# Substitutions in a minibinder against a DUF559 domain-containing protein

A tryptophan, the first of two adjacent on a helix, marks this site on a DUF559 domain-containing protein from an Acidimicrobiaceae bacterium. Lysines and arginines lie on the surrounding helices and strands. All structures and binding outcomes were computed, using a model's score for the interface, and none was measured.

Target sequence: MRLAHELSALVNFDLDAHKVRFAGRLRDVDIVLDDLRLIVEFDGNWWHRNKIDKDRDKTALMEEAGWQVIRVRERPLDSIHANDVMVEAQAPAKTVADLVLNKIVEVTGTKIPRLDEYLASEGPWRDAEALKAIRAYQAERAAKKAARAKKKN

Starting binder: SDENLSPEEKEILATLWDIHDDLEDIFADLFGLANYLWYSGQRGPVFQKADAAAQTVDAMKLAVYDAIDAV

Backbone model:
Amino acid sequence: MRLAHELSALVNFDLDAHKVRFAGRLRDVDIVLDDLRLIVEFDGNWWHRNKIDKDRDKTALMEEAGWQVIRVRERPLDSIHANDVMVEAQAPAKTVADLVLNKIVEVTGTKIPRLDEYLASEGPWRDAEALKAIRAYQAERAAKKAARAKKKN
Amino acid sequence: SDENLSPEEKEILATLWDIHDDLEDIFADLFGLANYLWYSGQRGPVFQKADAAAQTVDAMKLAVYDAIDAV
């Protein structure tokens, strides 16, 4: 995900960590900023269009487990939580990252080194890394599918 | 921990993770197709069926997580 790679330019976290236990269950989340005890979720307007109650419930359960939560909600989704960041459909990763980084400061009170420099820049800082990771993932999937086909034959 | 698992339990867990990985691959393809159709404005029957299939596979992924956690 391009948002996660942009955030990694300024905040230290494991890009591959996506499993969090809350309410007694292991669940998938988009971005875990473990040092800040913060989860960032990206809500695409298609996938989440009929999930308002589930999204609210998931947020509440994460908060009960001691996490703060920022949901990035793609219009025309409605805001469901005070910490929500509202974005236009298919907003550029830099635009979303600017909003999320400002929200992180608002929610946590942390100082993010180089934040002013990042906000003043016009382009994404980690787009090349994001594209490389996507291509590596696609290559891994293709190799796995080929290996399965050989086993079945 | 792995030291508390029998050989049979280890084999069951490996099978469940293989199934989870297969479901992730199917979900990624369905999600990618439904996402493409939605954002390109192609929201007819093909989109609706791809979306329903993605929702079903997502629920299956969660069920497999629960089974993994129960081992």
């Amino acid at each position: 995900m391009r948002l996660a790679h942009e955030l990694s330019a300024l905040v230290n976290f494991d890009l591959d960590a996506h499993k969090v236990r809350f309410a007694g269950r292991l669940r998938d989340v988009d971005i875990v900023l473990d040092d800040l005890r913060l989860i960032v979720e990206f809500d695409g307007n298609w996938w989440h269009r009929n999930k308002i109650d589930k999204d609210r419930d998931k947020t509440a359960l994460m908060e009960e487990a001691g996490w703060q939560v920022i949901r990035v909600r793609e219009r025309p989704l409605d805001s469901i939580h005070a910490n929500d960041v509202m974005v236009e459909a298919q907003a550029p990763a830099k635009t979303v990252a600017d909003l999320v980084l400002n929200k992180i400061v608002e929610v946590t009170g942390t100082k993010i080194p180089r934040l002013d420099e990042y906000l003043a820049s016009e382009g994404p800082w980690r787009d090349a890394e994001a594209l490389k990771a996507i291509r590596a993932y696609q290559a891994e999937r293709a190799a796995k599918k080929a290996a399965r086909a050989k086993k079945k034959n | 921990s792995d030291e508390n698992l029998s050989p049979e339990e280890k084999e069951i867990l490996a099978t469940l993770w293989d199934i989870h990985d297969d479901l992730e691959d199917i979900f990624a393809d369905l999600f990618g197709l439904a996402n493409y159709l939605w954002y390109s404005g192609q929201r007819g029957p093909v989109f609706q069926k791809a979306d329903a299939a993605a929702q079903t596979v997502d629920a299956m992924k969660l069920a497999v997580y629960d089974a993994i956690d129960a081992v």

The binder met the site with two helices. Every substitution was made in the binder, and each variant was compared with the running best, initially the starting design.

## 1. D21Q and F47I

D21, in helix 1, grazed target K144 and R148, while F47, in helix 2, rested against target W46. The variant scored far below the starting design. No reliable complex emerged. Losing an aromatic partner for the tryptophan or a charge near basic residues could have been responsible.

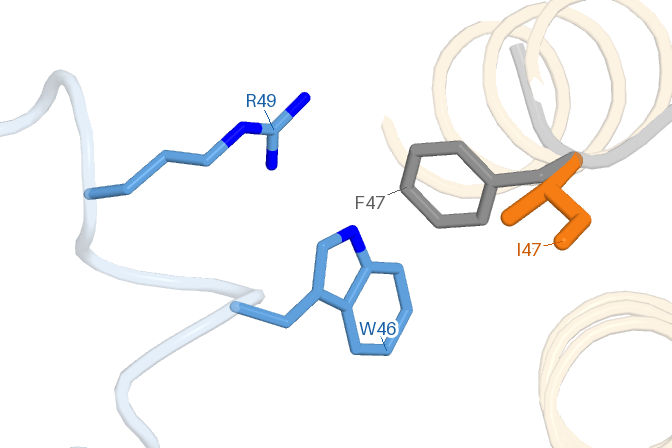
F47I laid onto the earlier pose near target W46 and R49, with the old side chain gray, the new one orange and target residues blue. Only one of the repeated predictions is pictured each time, with dashes for its possible hydrogen bonds; some don't hold up in repeat predictions, and the text doesn't count them.

## 2. F27Y and D51N

F27, in helix 1, contacted target W47. D51, in helix 2, hydrogen-bonded to target W46 and formed a salt bridge with target R49. Together the substitutions were predicted to weaken binding greatly. The binder's placement became uncertain, possibly because neutral asparagine cannot keep that salt bridge.

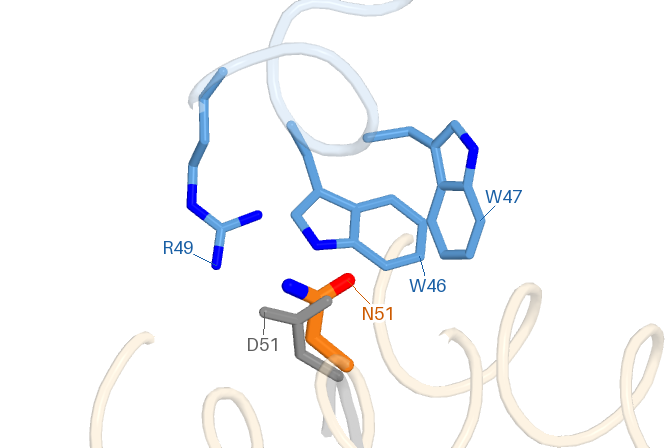
D51N laid onto the earlier pose, with target W46, W47 and R49.

## 3. F27Y and N35E

F27 lay against target W47, and N35, also in helix 1, against target W46. The score was essentially unchanged, and neither substitution was kept. Both new residues retained those contacts. Tolerance of tyrosine here pointed to D51N as the likelier liability in variant 2.

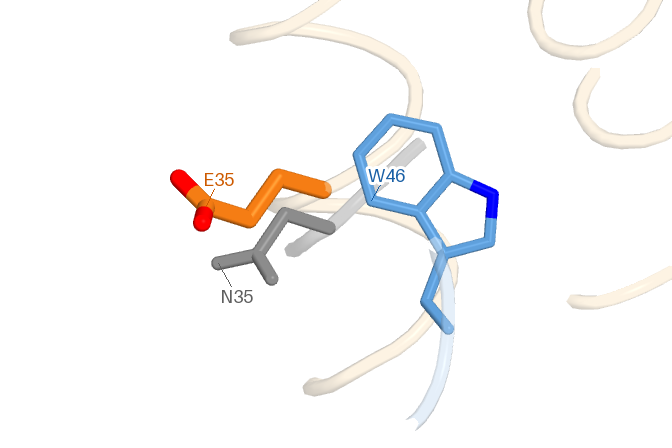
N35E beside target W46.

## 4. F47W and Y65D

F47 touched target W46, while Y65, in helix 2, lay against and hydrogen-bonded to target K19 and D28. This variant was far inferior by the score. It could not be positioned reliably. Aspartate may have been repelled by target D28, or the bulkier tryptophan may have crowded target W46.

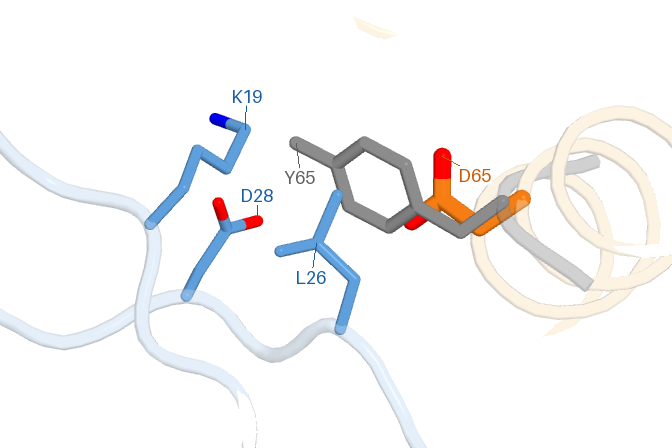
Y65D laid onto the earlier pose, with target K19, L26 and D28.

## 5. L62D

L62, in helix 2, only brushed target R27. Aspartate was predicted to strengthen binding, and this variant became the running best. D62 made just marginal contact with target R25, so direct contacts did not explain the gain. An acid may simply have suited this arginine-bearing strand better than leucine.

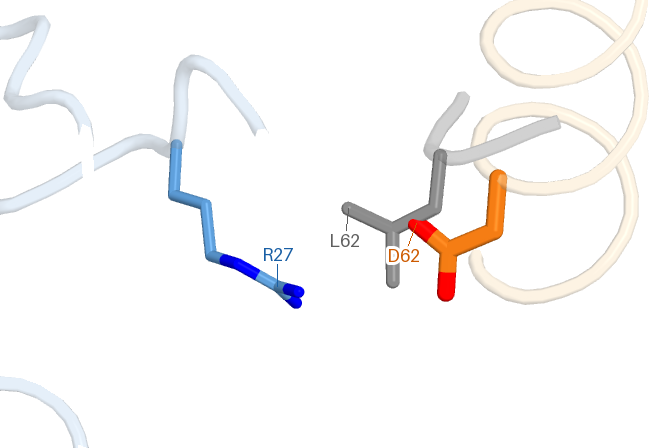
L62D near target R27.

## 6. A54L and D62P

A54, in helix 2, sat against target W47, and D62 skimmed target R25. The pair was predicted to impair binding severely. L54 reached both target tryptophans and P62 stayed near target R25, but hydrogen bonds from binder D51 to target W46 and from binder Y39 to the target N45 backbone disappeared. Crowding by leucine or helix distortion by proline were both plausible causes.

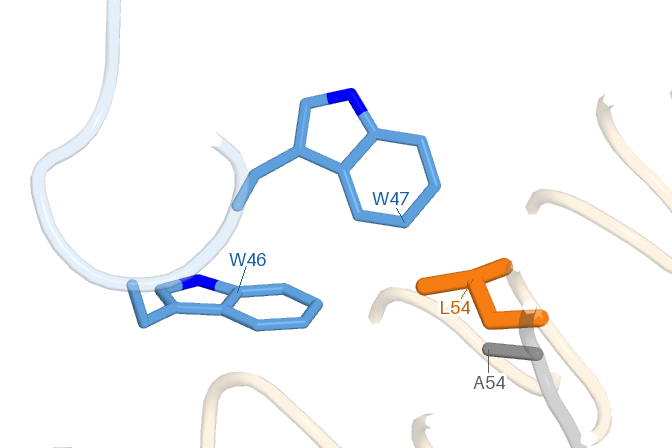
A54L with target W46 and W47.

## 7. D29T and F31L

In helix 1, D29 formed salt bridges with target R141 and K145, and F31 contacted both target tryptophans. The variant fell far below the running best in score. No dependable arrangement was found. Charge pairing and an aromatic ring were removed together, and either loss might have mattered.

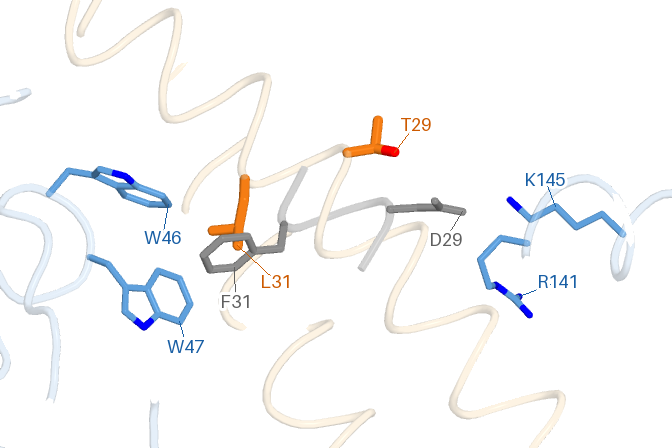
F31L and D29T with target W46, W47, R141 and K145.

## 8. D51E and D58E

D51 hydrogen-bonded to target W46 and paired with target R49, while D58, further along helix 2, touched target W47. Lengthening both acids was predicted to improve binding, and both substitutions were carried forward.

E51 kept the salt bridge and lay against both tryptophans, whereas E58 only grazed target W47 and K54. Binder N35 gained a hydrogen bond to target W46, although those to target N45 and K51 were lost. Glutamate's extra methylene may have let position 51 cover the rings while retaining its charge, but neither substitution was tested alone.

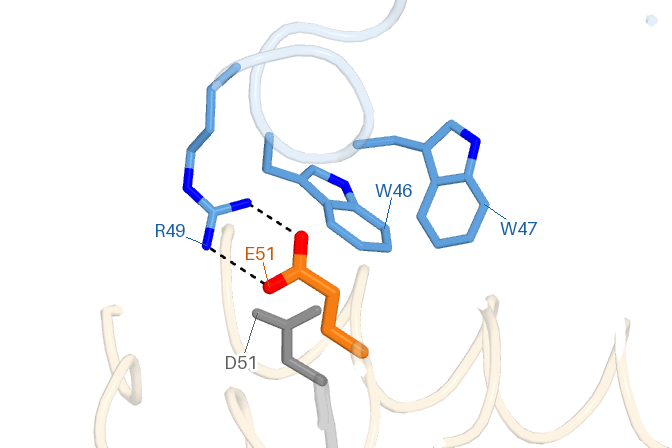
D51E with target W46, W47 and R49.

## 9. E24S

E24, in helix 1, sat near the like-charged target D28. Serine left predicted binding about the same and was not retained. S24 brushed target Y137, which gained a hydrogen bond from binder D25, but binder D62 and D66 lost contacts with target R27. These changes may have offset one another.

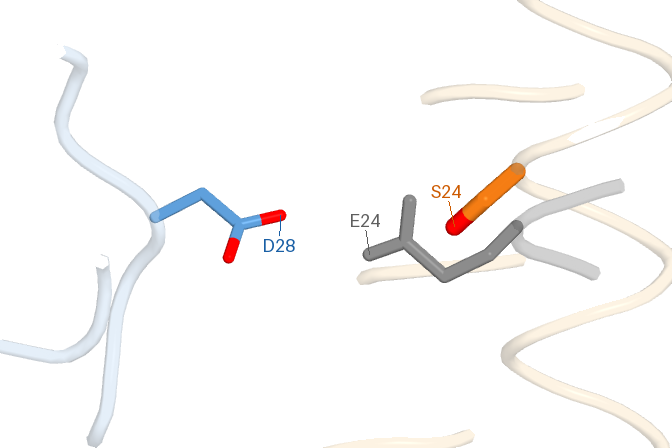
E24S near target D28.

## 10. A34M and Y39K

In helix 1, A34 adjoined target W46, while Y39 hydrogen-bonded to target E74 and leaned on target Q90. The variant was inferior by the score. M34 reached both tryptophans, but binder E51 lost contact with target W46, and K39 merely grazed target Q90. Methionine may have displaced its neighbor, and lysine evidently did not replace tyrosine's hydrogen bond.

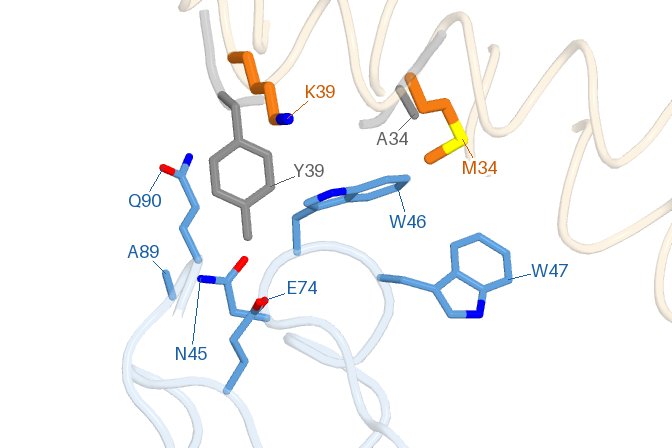
Y39K and A34M with target N45, W46, W47, E74, A89 and Q90.

## 11. D25L and Q55V

D25, in helix 1, formed a salt bridge with target K144, and Q55, in helix 2, touched target W47. These substitutions were predicted to weaken binding. V55 kept its contact, and L25 lay along target R141, K144, K145 and R148, while binder D62 lost its pairing with target R27. Nonpolar contact was probably a poor exchange for charge on this basic helix.

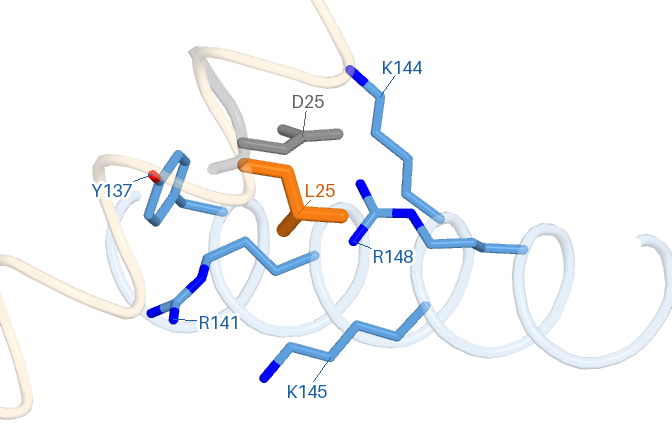
D25L with target Y137, R141, K144, K145 and R148.

## 12. F47Y and Y65H

F47 contacted target W46 and R49, while Y65 lay against and hydrogen-bonded to target K19 and D28. The result scored far below the running best. The model gave no trustworthy complex. Histidine may have been too short to engage both partners, or the added hydroxyl at position 47 may have fitted poorly.

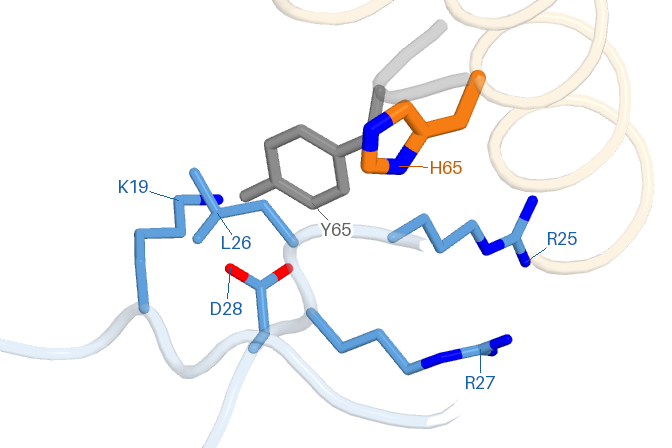
Y65H with target K19, R25, L26, R27 and D28.

## 13. W17L and E24S

In helix 1, W17 rested against target K19, and E24 lay near target D28. The combination was superior by the score and became the running best. Neither new residue kept a steady target contact, and binder D25 again hydrogen-bonded to target Y137. Because E24S alone had made little difference, the gain probably required W17L, although the contacts did not reveal why.

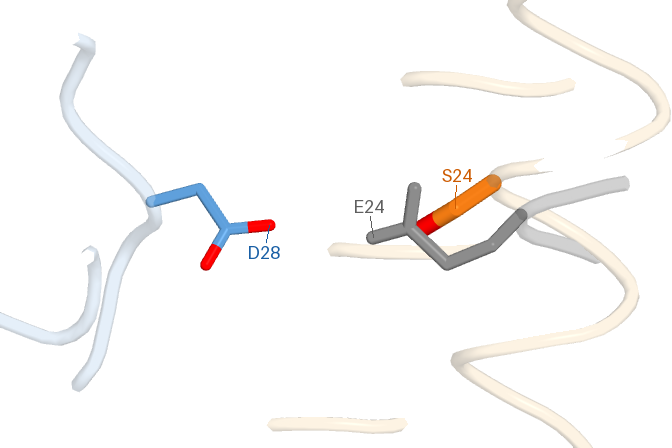
E24S with target D28.

## 14. E51K and E58K

E51 contacted both target tryptophans and paired with target R49, while E58 skirted target W47, K51 and K54. Reversing both charges was predicted to impair binding drastically. No convincing placement remained, consistent with repulsion between the new lysines and the target's basic side chains.

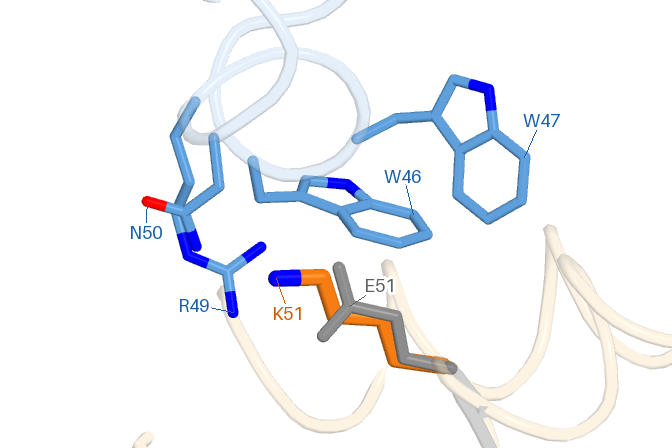
E51K laid onto the earlier pose, with target W46, W47, R49 and N50.

## 15. F31V and A34S

F31 spanned target W46 and W47, and A34 abutted target W46. The variant was markedly inferior by the score. Both new residues still touched target W46, but V31 did not reach target W47. Reduced nonpolar coverage of the rings was a likely cause, and both residues also favor helices less than those they replaced.

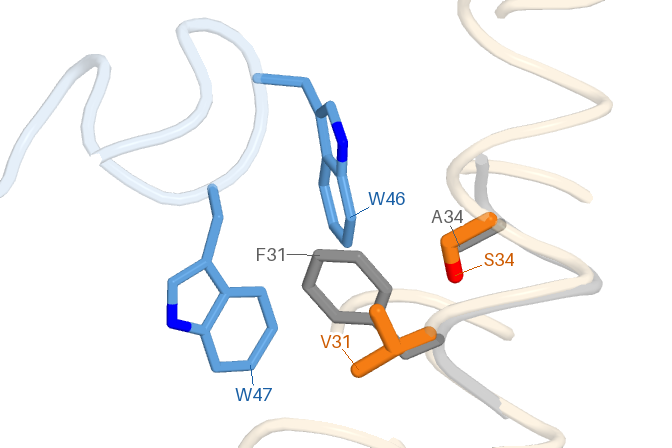
F31V and A34S with target W46 and W47.

## 16. D66W

D66, in helix 2, formed a salt bridge with target R27. The tryptophan variant scored below the running best. W66 settled against target R25, while binder D62 and Y65 also lost their contacts with target R27. The acid therefore seemed to help hold that arginine against the helix.

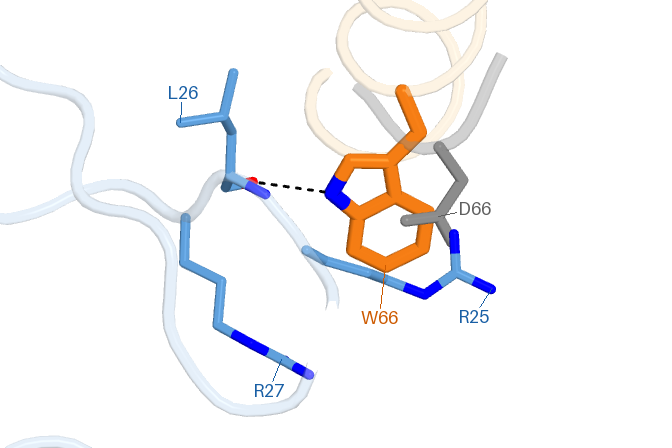
D66W with target R25, L26 and R27.

## The final design and what the target favors

Variant 13 was the best overall, carrying W17L, E24S, D51E, D58E and L62D. It scored far above the starting design, with a confidently predicted interface.

Final binder: SDENLSPEEKEILATLLDIHDDLSDIFADLFGLANYLWYSGQRGPVFQKAEAAAQTVEAMKDAVYDAIDAV

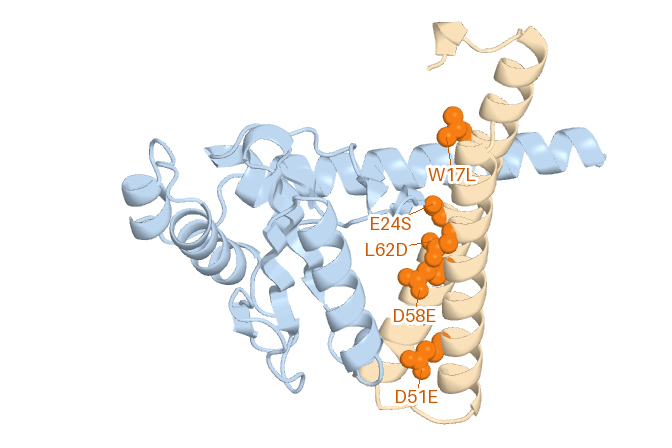
The whole final complex, with the target pale blue, the binder pale orange and side chains that differ from the start as orange spheres.

The predictions favored a close-fitting, largely aromatic surface around target W46 and W47, supplied by binder F27, F31, W38 and F47, with small alanines at 34 and 54. Binder Y39 and Y65 added ring contacts and hydrogen bonds to target E74 and D28, respectively.

Around this core, the predictions favored acids. Binder E51 paired with target R49, binder D62 and D66 with target R27, and binder D25 and D29 with the basic helix bearing target R141. Leucine at 17 with serine at 24 was also preferred, despite making no steady contact.

Variants scored lower when they neutralized or reversed these acids, replaced binder F31, Y39, F47 or Y65, enlarged the alanines, or put proline in helix 2. Most such changes came in pairs, so individual preferences remained tentative. New contacts with bulkier side chains did not by themselves improve predicted binding.